# Fitting a minibinder to the strand and helices of a transposase

The surface covered by this binder combined an extended strand with a neighboring group of helices, where hydrophobic side chains lay beside lysine and arginine. It belonged to an IS605 OrfB family transposase from Clostridia, possibly a single domain of the protein.

Target sequence: MQTVTLRVKLLKPNKGKLEKMSRMLESYRQACAWFLEQAEILNTTSRTRLNRETYQRARDLFDLNRGTLQCAMLKVLSAKRSSLSQSAGAKRPAHLSLRKQFR

Starting 91-residue minibinder: STTITIIFSKEGYLQVTVVSDKSLDEVRVEAMDAYFFVLEQIVKSGMSLEEFMNSPKGLQKVIDYLRSLGYRGRVYRDKKDGNLYMEFEEQ

The two are predicted to dock like this:
């Protein structure tokens, strides 16, 4: 049994705070697309390998905290594993479907 | 099974909790996805949290999102703490 809780305080956000949140949301989307590209280049679904090869570069490229970057990486790996399982023996390569999901 | 609980607090907190038999990796992703979806709706609306929790159209977007993922549940205001709860379970 796993439990994950995420909590944030949003009381009275001003325009600047709303824009920061919007930039964070877009940065998360971009990080997911970037991790997918890295996983495709490395041709891996390994959490350990992807993390070792990409994490520090992701920290440099995206203004996201450690937990958020790790979730982006895990989201990409989960989708890639599922796509590969579903497309075994399929005519269409799995990576094209994944790119549409994360564009 | 999986349970998602979303709390909109009068004190200004948004909280998302996912409880599941799934792997930790899967649960973390589900929690983050739900959390970011709700945040995006609030940001797009330009509302405070208190305004959003009193917004039928905004709340319905979150309900529709959860239902699209196969969750069913209920939404209520707790009289003791004044918070809005969304309690949904995977079917």
């Amino acid at each position: 049994m796993q439990t994950v809780t995420l909590r944030v305080k949003l009381l009275k956000p001003n325009k600047g705070k709303l824009e920061k949140m919007s930039r964070m949301l877009e940065s998360y989307r971009q990080a997911c697309a970037w991790f997918l590209e890295q996983a495709e280049i490395l041709n891996t679904t390994s959490r350990t390998r992807l993390n070792r090869e990409t994490y520090q570069r992701a920290r440099d490229l995206f203004d996201l905290n450690r937990g958020t970057l790790q979730c982006a990486m895990l989201k990409v790996l989960s989708a890639k594993r599922s796509s590969l399982s579903q497309s075994a023996g399929a005519k269409r390569p799995a990576h094209l479907s994944l790119r549409k999901q994360f564009r | 099974s999986t349970t998602i609980t979303i709390i909109f607090s009068k004190e200004g907190y948004l909280q998302v909790t996912v409880v599941s038999d799934k792997s930790l990796d899967e649960v973390r992703v589900e929690a983050m996805d739900a959390y970011f979806f709700v945040l995006e709706q609030i940001v797009k609306s330009g509302m405070s949290l208190e305004e959003f929790m009193n917004s039928p159209k905004g709340l319905q977007k979150v309900i529709d999102y959860l239902r699209s993922l196969g969750y069913r549940g209920r939404v209520y205001r707790d009289k003791k703490d004044g918070n809005l709860y969304m309690e949904f379970e995977e079917q």

Structures and outcomes alike were computed rather than measured, so read every effect on binding as a prediction.

The binder's second strand paired with target residues Q2 through L10 by backbone hydrogen bonds, while its first helix lay against both that strand and the target helices. Each variant was made from the working design, the best one so far. Below, target residues are labeled as such, and all others belong to the binder.

## The paired strand and the first helix

The model suggested that L14I+S48I may render the binder less potent than the starting design. Strand residue 14 kept its backbone hydrogen bond to target V8 and its contact with target L10, while loop residue 48 settled more firmly against target P13. These contacts did not explain the decline, and both mutations were dropped.

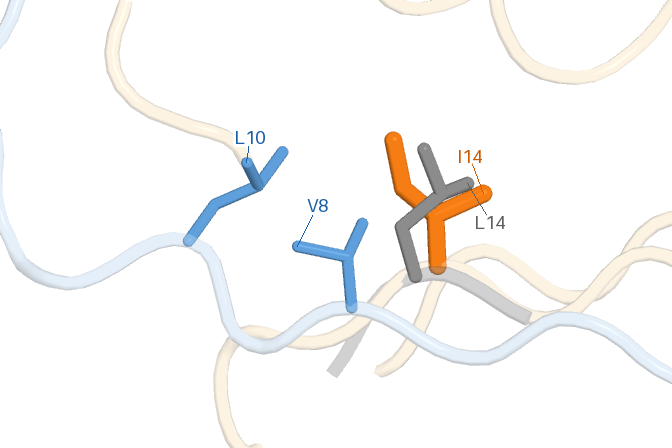
L14I beside target V8 and L10, with the old side chain gray, the new one orange and target residues blue. The close-ups each come from a single predicted structure, whose polar contacts are dashed; some don't hold up in repeat predictions, and the text doesn't count them.

The predicted affinity class for V29I+I42L was improved, and this variant became the working design. In the first helix, I29 rested against target L74 and K75 as valine had, and L42 added a faint contact with target L18 to the one with target L10. Fuller hydrophobic packing may have helped, but neither mutation was tested alone.

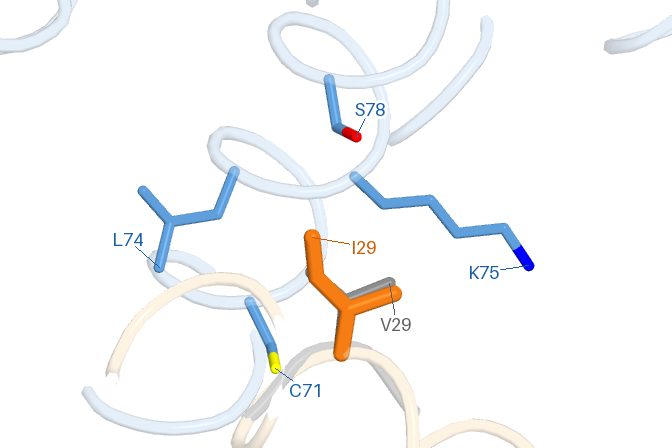
V29I among target C71, L74, K75 and S78.

Here is what L42V did to this binder: it sharply lowered predicted affinity. The shorter valine lost the light contacts with target L10 and L18, and a new salt bridge from E40 to target R29 did not compensate. Reach seemed to matter at this helix position, so L42 stayed.

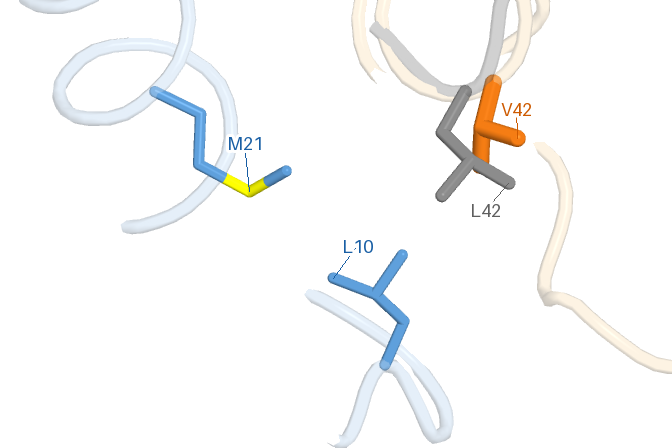
L42V near target L10 and M21.

As far as modeled binding went, Y35L was beneficial, and it joined the working design. Leucine met target L6 and V8 just as tyrosine had, and L39, a helical turn away, gained contact with target M21. The smaller aliphatic side chain may have let the helix sit more comfortably against the target.

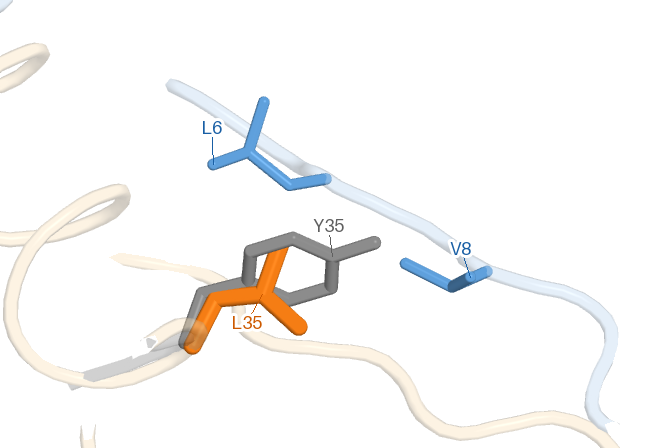
Y35L beside target L6 and V8.

According to the model, D33S likely diminished binding by a wide margin. On the first helix, aspartate had formed a salt bridge with target K75, whereas serine only grazed target Y28 and K75. M32 and S48 also lost contact with target L6 and P13, respectively. The charge pair appeared important, and D33 was retained.

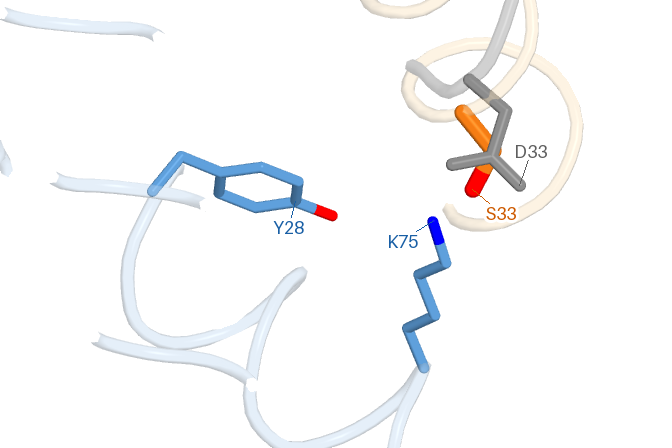
D33S near target Y28 and K75.

## Around target L10

Against the working design, G12L+Y13T was predicted to bind far more weakly and was discarded. Strand residue 12 traded its backbone hydrogen bond to target L10 for packing there, while residue 13 traded packing against target R7 and K9 for a backbone bond to the latter. L39 also lost target L10. The end of the strand pairing may have shifted unfavorably.

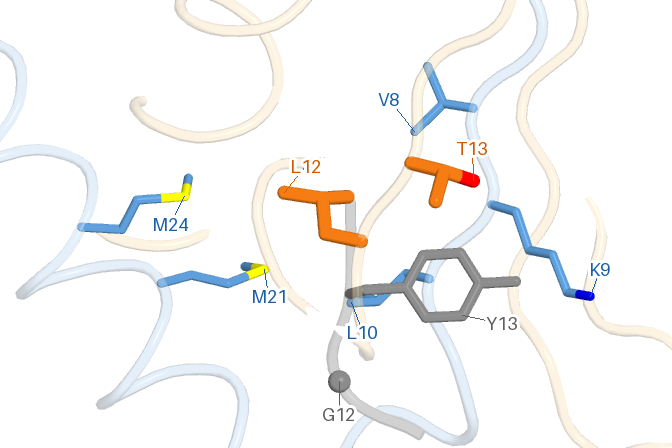
G12L+Y13T with target V8, K9 and L10, the old binder overlaid on the new pose.

The calculations indicated that L39I+V43P may make the binder much less potent, so it was set aside. Of target L10, M21 and L25, residue 39 kept only M21, while residue 43 exchanged target M21 for target L18. Proline and beta-branched isoleucine can both fit a helix poorly, and either could have contributed.

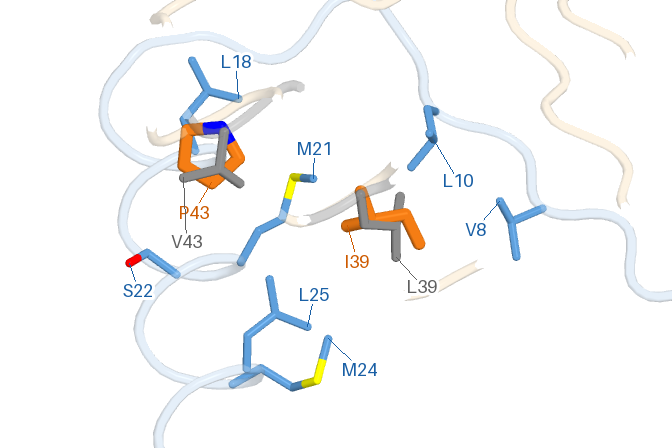
L39I+V43P among target L10, L18, M21, S22 and L25.

## Along the target strand

For Q15K+L24A, the predicted affinity class was essentially unaltered, and the working design stood. Strand residue 15 still touched target T5 but lost its packing and hydrogen bond with target R7. Helix residue 24 reached target Q2 even as alanine. A new hydrogen bond from R28 to the backbone of target G67 may have offset the loss.

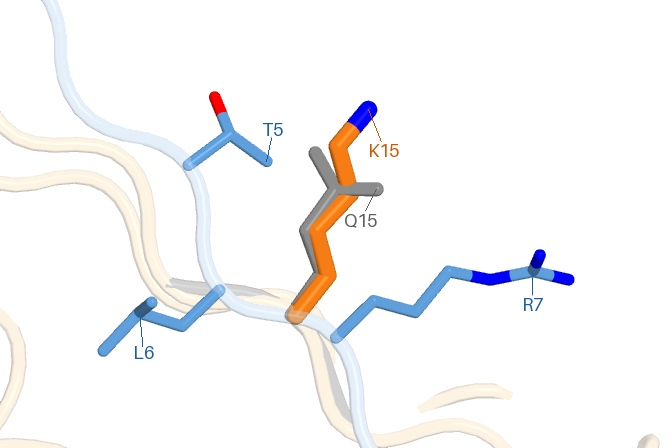
Q15K opposite target T5, L6 and R7.

What G12Y+Y13E did was leave predicted affinity about unchanged, and it was not adopted. Y12 preserved the backbone bond to target L10 and added contact with target L11, while E13 kept target R7 but lost target K9. Glycine was therefore not essential at position 12, where the backbone bond seemed more important than size.

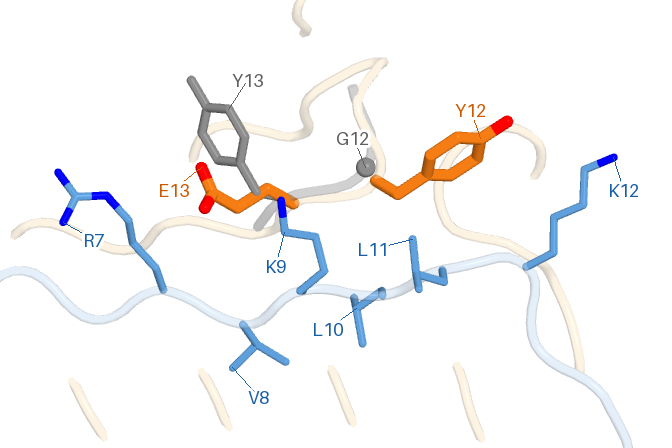
G12Y+Y13E along target R7 through K12.

For predicted binding, A31W was detrimental, and alanine stayed. Tryptophan faced target V4 and L6 from the first helix as alanine had, but M32 and L35 both lost contact with target L6. The bulky ring probably wedged its neighbors away from the target strand.

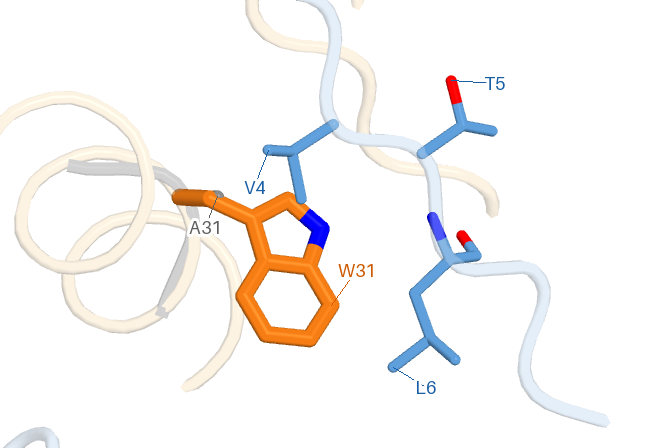
A31W against target V4, T5 and L6.

## Facing target L25 and Y28

From what the model said, L24I+F36N likely had little effect on binding, and neither mutation was kept. I24 maintained contact with target Q2. Phenylalanine at helix position 36 had covered target M24, L25, Y28 and T68, of which asparagine reached only L25. M32 took up target Y28 and T68, perhaps making up for the missing ring.

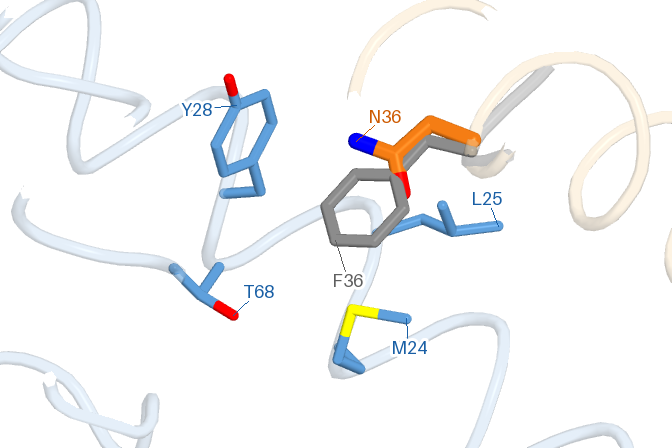
F36N among target M24, L25, Y28 and T68.

Compared with the working design, F36L+L69K was predicted to bind tighter, and both mutations were carried forward. L36 held on to target M24, L25 and Y28 but gave up target T68. M32 again gained target Y28 and T68, while L39 lost target L25. Leucine plausibly made room for methionine while preserving more hydrophobic contact than asparagine. Residue 69, in the third helix, had no lasting target contact before or after, though an indirect contribution remained possible.

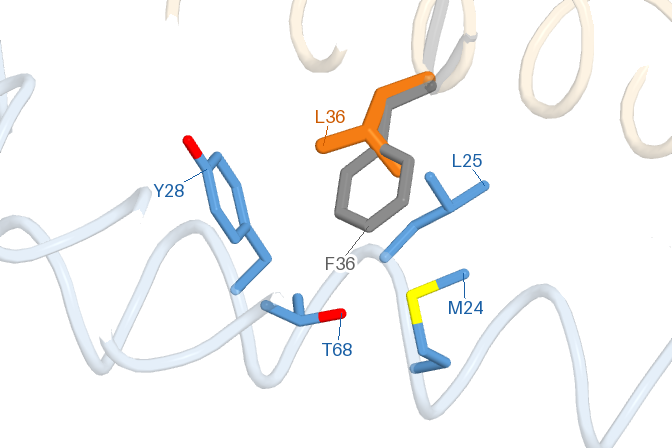
F36L among target M24, L25, Y28 and T68.

## Strand side chains and the charged rim

In the model, Q15I+S23Y appeared to render the binder less potent, and it was dropped. Strand residue 15 kept target R7 but lost target T5, and L14 no longer nestled against target V8. Loop residue 23 only brushed target Q2 in either form. Looser packing along the strand was a possible cause.

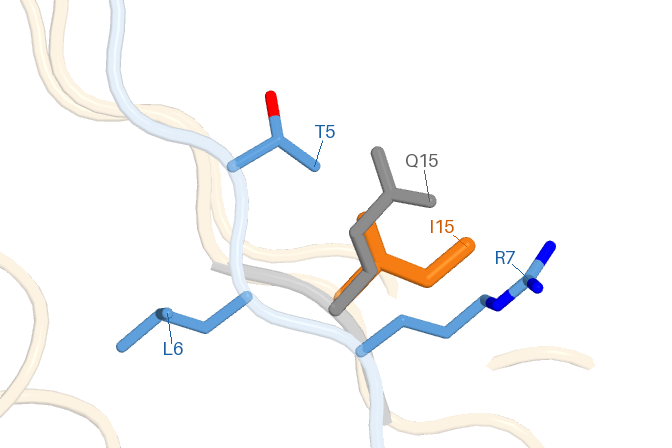
Q15I opposite target T5, L6 and R7.

The predicted affinity class for T17K+D33V was severely compromised, and the pair was rejected. Strand residue 17 exchanged its hydrogen bond to target T5 for contact with target T3. V33 could not form the salt bridge to target K75, and D25 lost its own to target R47. The result echoed D33S, although the lysine may have shared responsibility.

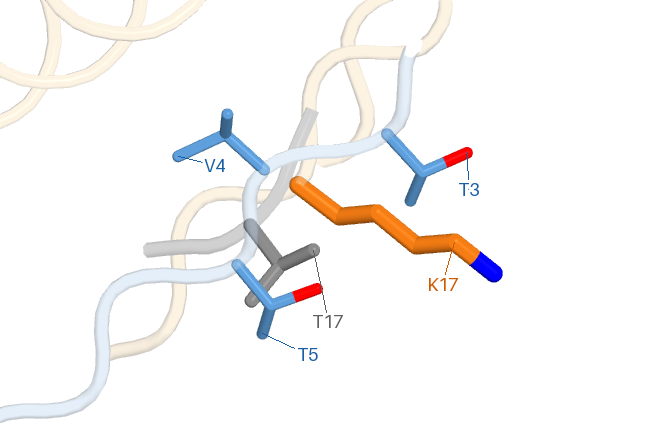
T17K opposite target T3, V4 and T5.

As for I29L+L49G, it greatly lowered predicted affinity and was not kept. Residue 29 shifted from target K75 toward target Q70 and C71, and D25 lost target R47 and L74. In the second helix, glycine gave up a faint contact with target L10. Altered packing at 29 or a helix loosened by glycine could have moved the binder.

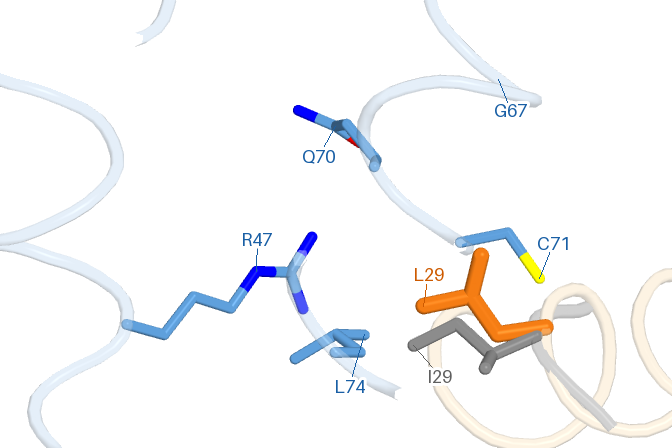
I29L with target R47, Q70, C71 and L74, the old binder overlaid on the new pose.

As far as computed binding went, Y13D+T17N was roughly neutral, leaving the working design in place. D13 replaced aromatic packing against target R7 and K9 with a salt bridge to that lysine, and N17 preserved the hydrogen bond to target T5. Charge pairing apparently could stand in for the ring on this basic stretch.

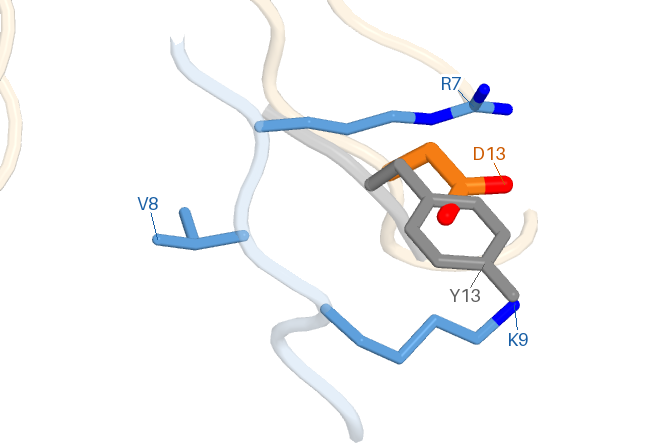
Y13D beside target R7, V8 and K9.

By the model's account, E40F likely diminished binding substantially, so glutamate remained. E40, on the first helix, had only skimmed target L25 and R29. Phenylalanine pressed against target L25, but D25, I29 and M32 lost contact with target L74, K75 and Y28, respectively. The local gain seemed to unseat the rest of the helix.

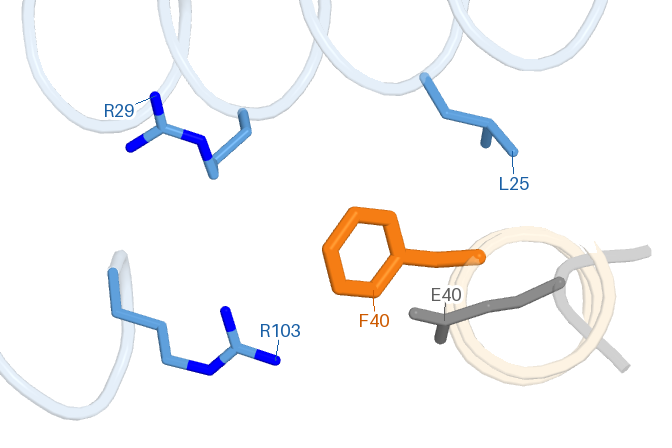
E40F near target L25, R29 and R103.

## What this target wants from a binder

The best design overall carried V29I+Y35L+F36L+I42L+L69K. It was predicted to bind far better than the start, with a confidently modeled interface.

Final sequence: STTITIIFSKEGYLQVTVVSDKSLDEVRIEAMDALLFVLEQLVKSGMSLEEFMNSPKGLQKVIDYLRSKGYRGRVYRDKKDGNLYMEFEEQ

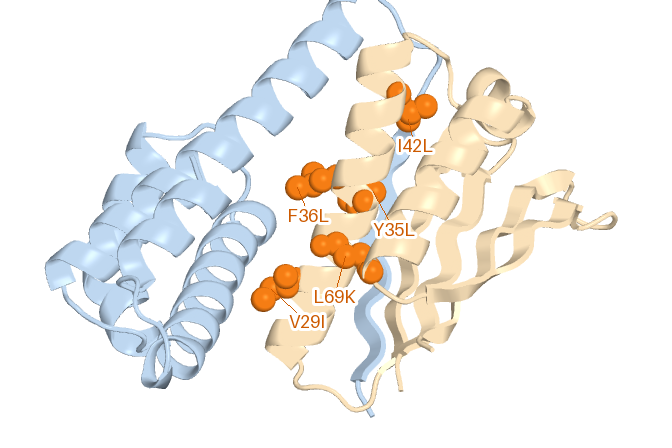
The whole final complex, with the target pale blue, the binder pale orange and side chains that differ from the start as orange spheres.

The predictions favored a strand whose backbone, at positions 12, 14, 16, 18 and 20, paired with target L10, V8, L6, V4 and Q2. Several side-chain changes along it were tolerated in variants that preserved this pairing and the contacts from 15 and 17 to target T5.

On the first helix, they favored a small residue at 31 and medium-sized hydrophobic ones around it: isoleucine at 29, methionine at 32, leucine at 35, 36, 39 and 42, and valine at 43. Acidic residues at 25 and 33 matched target R47 and K75, with the clearest evidence at 33.

They disfavored removing the charge at 33, shortening 42, and placing large aromatic rings at 31 or 40. Proline or glycine in the helices also looked risky, though each was tried only alongside another mutation.